Researcher: The target is a BON domain-containing protein from Armatimonadota: MVDQKDVRGLRTARTEMSKRGIDIARSDLQLRHGVLMVRGVIVPMPGSNISDVKIEMDHIARLLRQKPEIREVILDCKYQ

The starting binder is a nanobody, numbered sequentially rather than by an antibody scheme: EVQLVESGGGLVQAGGSLRLSCVASGITDGLFYMAWYRQPPGNERDWVATILGGNIYYADSVKGRFTVSRDNAKNTLYLQMNSLEPEDTATYYCWDQLRIIWGQGTLVTVSS

Folding the sequences together gives this model.
């Protein structure tokens, strides 16, 4: 059975990353019991105007920790 | 379940035009974080255009020739391709970032 709170949290995470111009195609996002694990490769979406994707992802992580479905965010990813 | 199906590809002479469609089924909240990519024969998948909310961005190689539009009521993303060149020959894919899905692709062949 899929935990619906985790499903909503993953959608929230993808939405916030997408709003900020993060390309998540090569990323690996897993959310379990409120802990979001971000692995894989994080890059700016082509055409976006991000100067430092790590700084932007750190901002996104702080915002995500404030959401009801996400209590912790672990960034274990590579930036390009 | 969400699916993306591209269509509108075919054989066209250089200088011609085609319009590609990407129909998304199972979507209720619109097509806001999407992209077009293409894969030339024997090559890697290349970026063509990105839709990021209200903004649309194009690769330099297609800027001024290709136009992206969307019809959220029909869950359809369009790629209008004008002034086609043989170098535009590729399988064209649409990508939905929110749902992490690719379409099956539609082949465009531009002959000289």
């Amino acid at each position: 059975m899929v935990d619906q709170k985790d499903v909503r949290g993953l959608r929230t995470a993808r939405t916030e990353m997408s709003k900020r111009g993060i390309d998540i195609a090569r990323s690996d996002l897993q959310l379990r019991h409120g802990v979001l694990m971000v692995r894989g490769v994080i890059v700016p979406m082509p055409g976006s105007n991000i100067s430092d994707v790590k700084i932007e992802m750190d901002h996104i992580a702080r915002l995500l920790r404030q959401k009801p479905e996400i209590r912790e965010v672990i960034l274990d990813c590579k930036y390009q | 379940e969400v699916q993306l199906v591209e269509s509108g590809g075919g054989l066209v002479q250089a200088g011609g035009s085609l319009r590609l469609s990407c129909v998304a089924s199972g979507i209720t909240d619109g097509l806001f974080y999407m992209a077009w990519y293409r894969q030339p024969p024997g090559n890697e998948r290349d970026w063509v255009a990105t839709i990021l909310g209200g903004n649309i961005y194009y690769a330099d190689s297609v800027k001024g020739r290709f136009t992206v539009s969307r019809d959220n009521a029909k869950n359809t993303l369009y790629l209008q391709m004008n002034s086609l060149e043989p170098e535009d020959t590729a399988t064209y894919y649409c990508w939905d970032q929110l749902r992490i899905i690719w379409g099956q692709g539609t082949l465009v062949t531009v002959s000289s």

Where do they meet?

Modeller: The site includes the target's helical residues R11, R14, T15 and S18, and its loop stretches I22 to A25 and M45 to G47. Every structure and outcome here is a computed prediction, not a laboratory measurement. Each mutant is compared with the parent, the best design so far.

Researcher: Is L98Q, in CDR3, predicted to be a gain-of-affinity change?

Modeller: No, predicted affinity falls. The leucine rests against the target's R14 and T15, and with glutamine no reliable pose emerges. A polar amide probably makes a poorer partner for the hydrocarbon parts of those side chains.

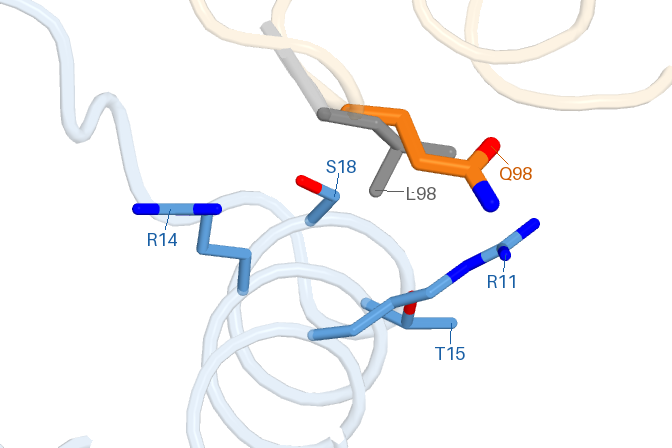
The binder's L98Q beside target R11, R14, T15 and S18, with the old side chain gray, the new one orange and target residues blue. Throughout, dashed lines are the polar contacts of just the one model drawn; some don't hold up in repeat predictions, and the text doesn't count them.

Researcher: Does L52K, in CDR2, weaken or strengthen modelled binding?

Modeller: It weakens it greatly. The leucine lies against the target's G21 and M45, whereas the mutant has no dependable placement. Lysine may be bringing an unwelcome charge to a nonpolar patch near the target's K19.

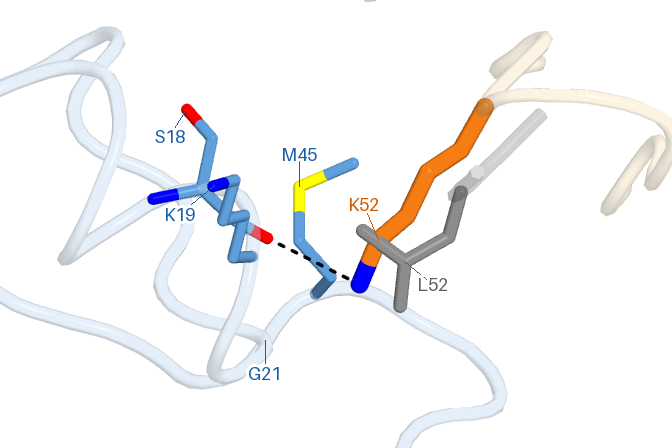
L52K with target S18, K19, G21 and M45.

Researcher: Does I100V, in CDR3, strengthen predicted binding?

Modeller: No, it stays about the same, so the parent stands. Isoleucine touches the target's R14 and I24, while the shorter valine reaches only R14. That I24 contact seems dispensable.

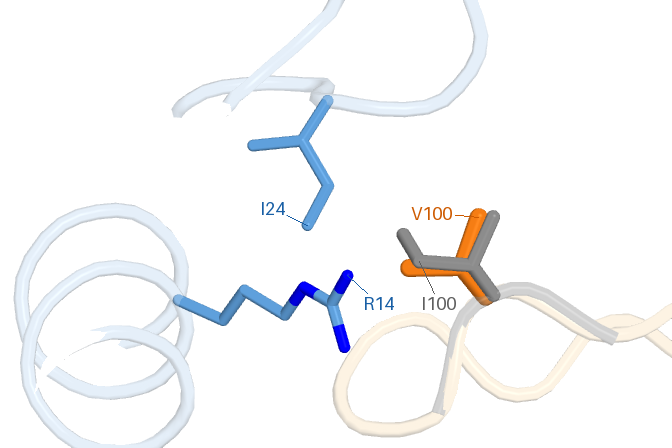
I100V with target R14 and I24.

Researcher: Is T50L, in CDR2, expected to gain affinity?

Modeller: No, expected affinity drops sharply. Threonine sits against the target's M45 and hydrogen-bonds to the backbone of P46. Leucine lacks the hydroxyl and needs more room, either of which could explain why its pose is uncertain.

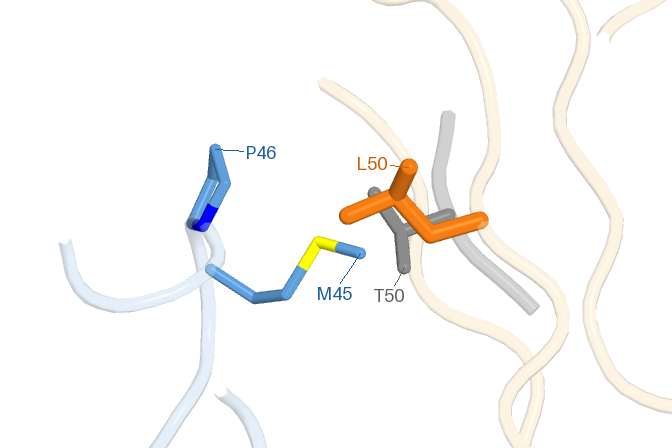
T50L with target M45 and P46.

Researcher: Does I100G weaken or strengthen computed binding?

Modeller: It strengthens it, and this mutant becomes the parent. Glycine gives up isoleucine's packing on the target's R14 and I24, only grazing R14. Elsewhere, binder Y33 gains target M45, and framework Y37 hydrogen-bonds to target D23 and meets A25. Binder D29 loses its salt bridge to target R11, while binder Y33 and W47 leave target K19 and G47, respectively. Removing the side chain may let the nanobody settle differently.

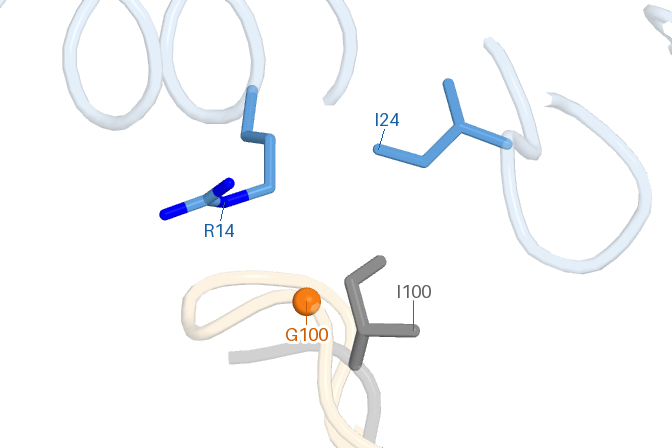
I100G with target R14 and I24.

Researcher: Does W95I, in CDR3, strengthen binding in the prediction?

Modeller: No, predicted binding gets much weaker. Tryptophan covers the target's I24 and A25, and the mutant cannot be placed with confidence. Isoleucine is hydrophobic too, so the ring's breadth probably matters.

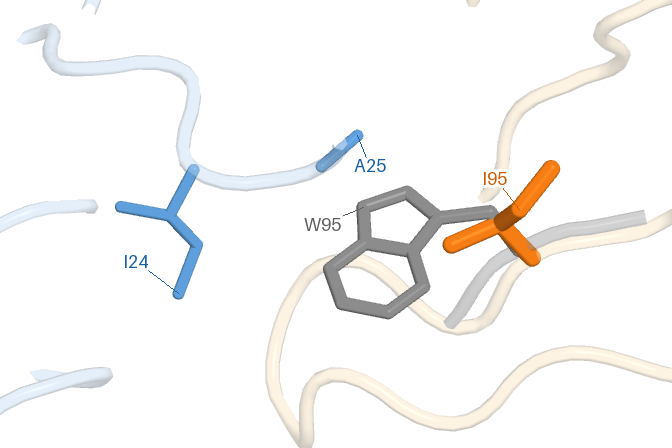
W95I, overlaid on the parent's pose, with target I24 and A25.

Researcher: Is G100D a predicted gain in affinity?

Modeller: No, it is a large predicted loss. Glycine just brushes the target's R14, and although aspartate could in principle pair with that arginine, no convincing complex forms. The parent's arrangement may leave little room for a charged group.

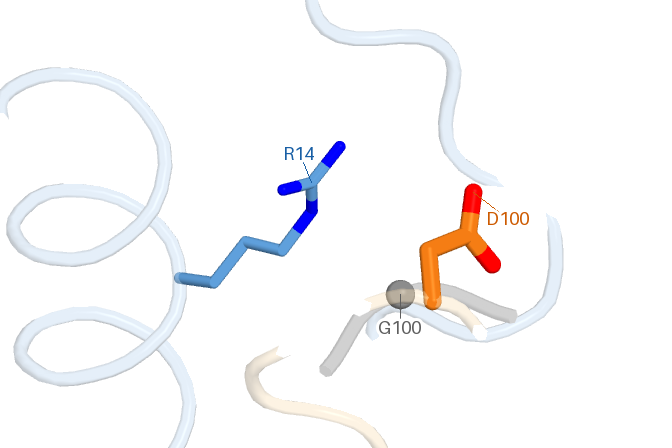
G100D with target R14.

Researcher: Does Y33H, in CDR1, weaken or strengthen modelled binding?

Modeller: It strengthens it greatly, giving a new parent. Tyrosine leans on the target's M45, whereas histidine nestles against S18 and hydrogen-bonds to it. Binder Y57 now reaches target M45, and binder L98 gains target R11 and T15. The smaller, polar ring seems well matched to the serine's hydroxyl.

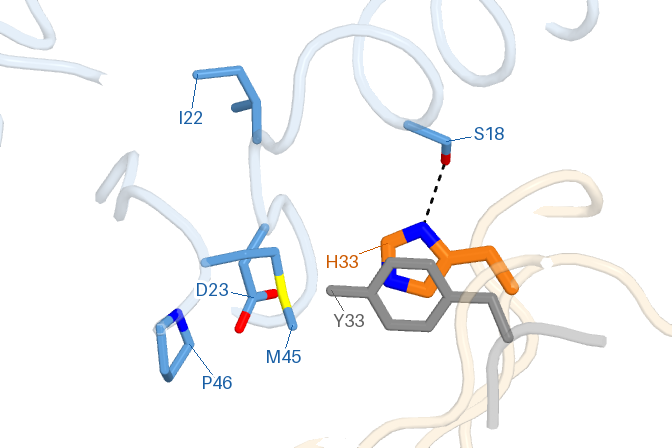
Y33H with target S18, I22, D23, M45 and P46.

Researcher: Do H33E and the CDR2 change Y57M together strengthen predicted binding?

Modeller: No, it gets far weaker. In the parent, H33 bonds to the target's S18 and Y57 lies over the target's M45 and P46, but the mutant has no trustworthy pose. Losing either ring could be responsible, and this pair cannot tell us which.

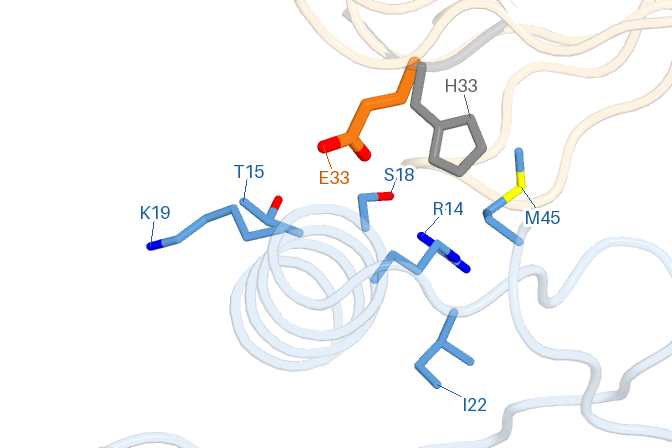
H33E, overlaid on the parent's pose, with target residues including S18, I22 and M45.

Researcher: Is Y57V with Q97K, in CDR3, expected to gain affinity?

Modeller: No, expected affinity falls steeply. Binder Q97 hydrogen-bonds to the target's S18 and to the backbone of I22 and I24, and also rests on I24. Lysine cannot both donate and accept as that amide does, and valine offers target M45 and P46 less surface than tyrosine. The pose becomes unreliable, and either change might be the cause.

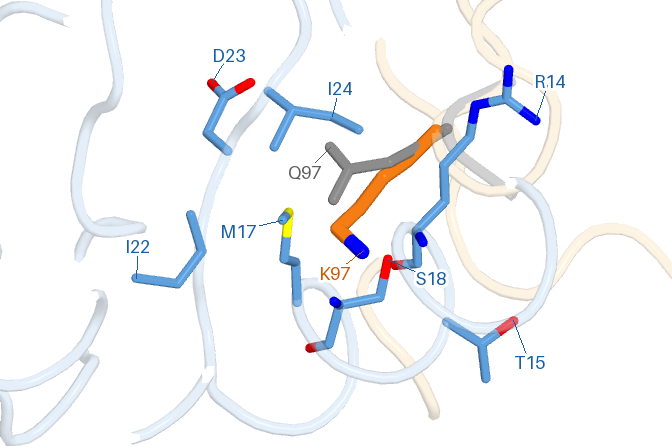
Q97K, overlaid on the parent's pose, with target residues including S18, I22 and I24.

Researcher: Do Y57W and L98V together weaken or strengthen computed binding?

Modeller: They strengthen it, and both are carried forward. Tryptophan keeps tyrosine's contacts with the target's M45 and P46, while valine keeps target R11 but lets go of T15. A broader ring may cover the methionine and proline better, though neither change can be credited alone.

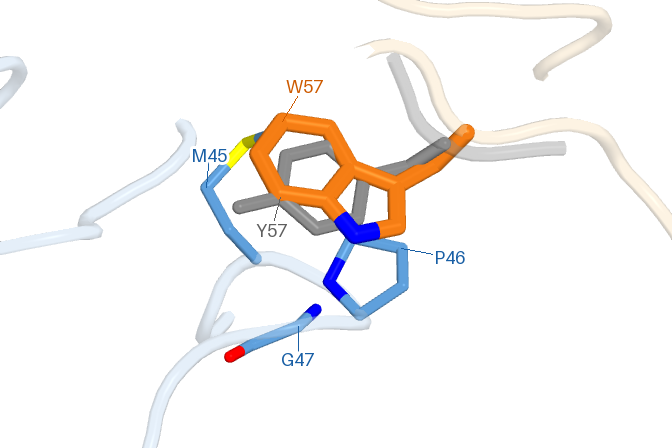
Y57W with target M45, P46 and G47.

Researcher: Does L52A strengthen predicted binding?

Modeller: No, it gets weaker. In this parent the leucine only skims the target's S18, and alanine makes no lasting contact. Binder Q97 also loses its hydrogen bond to S18, so leucine may help by bracing the neighbouring interface.

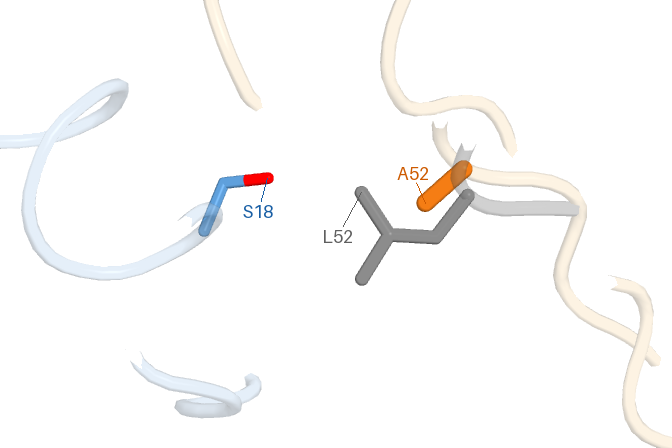
L52A with target S18.

Researcher: Is G100E a gain-of-affinity change in the model?

Modeller: No, modelled affinity is greatly reduced. Glycine has only a glancing contact with the target's R14, and glutamate leaves the pose unresolved. As with aspartate, crowding or a poorly accommodated charge may outweigh any attraction to the arginine.

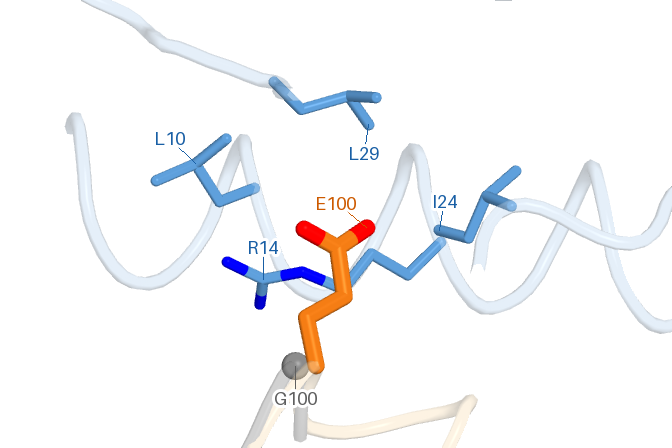
G100E, overlaid on the parent's pose, with target L10, R14, I24 and L29.

Researcher: Does W95Q weaken or strengthen expected binding?

Modeller: It weakens it severely. Tryptophan's cover over the target's I24 and A25 is gone, and no credible pose remains. Both a polar and an aliphatic replacement fare badly, suggesting that this patch needs a large, flat surface.

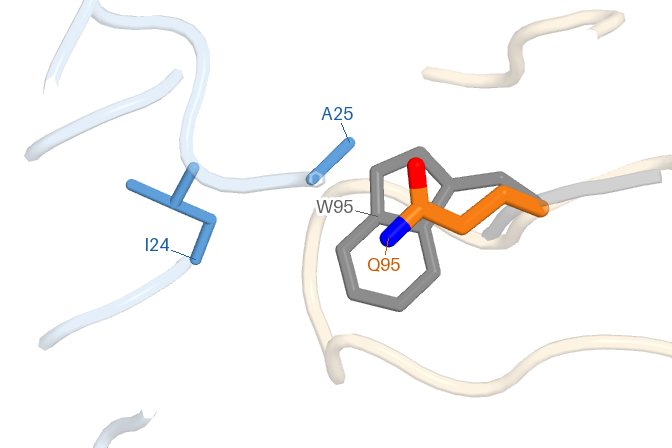
W95Q, overlaid on the parent's pose, with target I24 and A25.

Researcher: Does R99N, in CDR3, strengthen predicted binding?

Modeller: No, it stays about level, and the parent keeps arginine. Asparagine removes a positive charge near the target's R11 and preserves the hydrogen bond from the binder's backbone to target R14. That repulsion apparently costs little, and the bond needs neither side chain in particular.

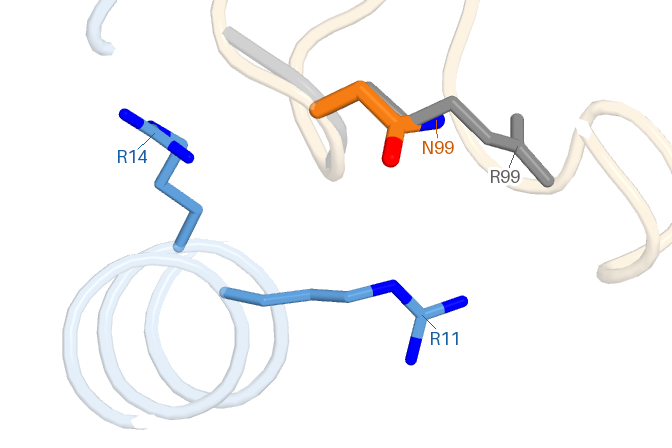
R99N with target R11 and R14.

Researcher: Is V98D predicted to gain affinity?

Modeller: No, predicted affinity drops heavily. Valine sits against the target's R11, and aspartate yields no secure placement despite its opposite charge. Together with the glutamine result, this suggests that the position favors nonpolar packing along the helix.

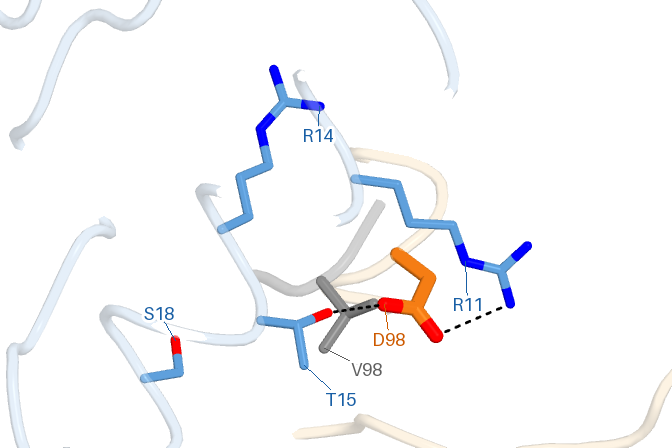
V98D with target R11, R14, T15 and S18.

Researcher: Which design comes out best overall?

Modeller: The one carrying Y33H, Y57W, L98V and I100G. It is predicted to bind far better than the start, with a confidently modelled interface in which binder D29 again forms its salt bridge to target R11.

Its sequence is: EVQLVESGGGLVQAGGSLRLSCVASGITDGLFHMAWYRQPPGNERDWVATILGGNIWYADSVKGRFTVSRDNAKNTLYLQMNSLEPEDTATYYCWDQVRGIWGQGTLVTVSS

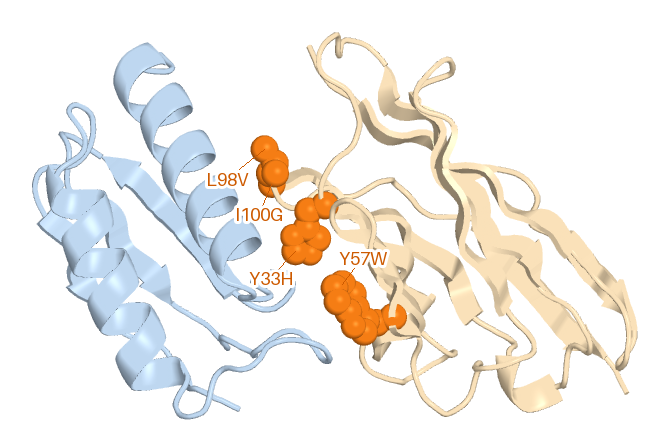
The whole final complex, with the target pale blue, the binder pale orange and side chains that differ from the start as orange spheres.

Researcher: So what does this target want from a binder?

Modeller: The predictions favor a polar centre flanked by nonpolar packing. At the centre, binder H33 and Q97 hydrogen-bond to the target's S18, and Q97 also grips the backbone of I22 and I24, although that position is never varied alone. On one side, they favor tryptophan at binder 95 over target I24 and A25, with framework Y37 bonding to target D23. At the target's M45 and P46, they favor threonine at binder 50 and probably an aromatic ring at 57.

Elsewhere in the binder, leucine is preferred at 52, a nonpolar residue at 98 and glycine at 100, while 99 accepts arginine or asparagine. The predictions argue against a smaller side chain at 95, leucine at 50, and lysine or alanine at 52. They also disfavor acids at 98 and 100, however inviting the target's nearby arginines look.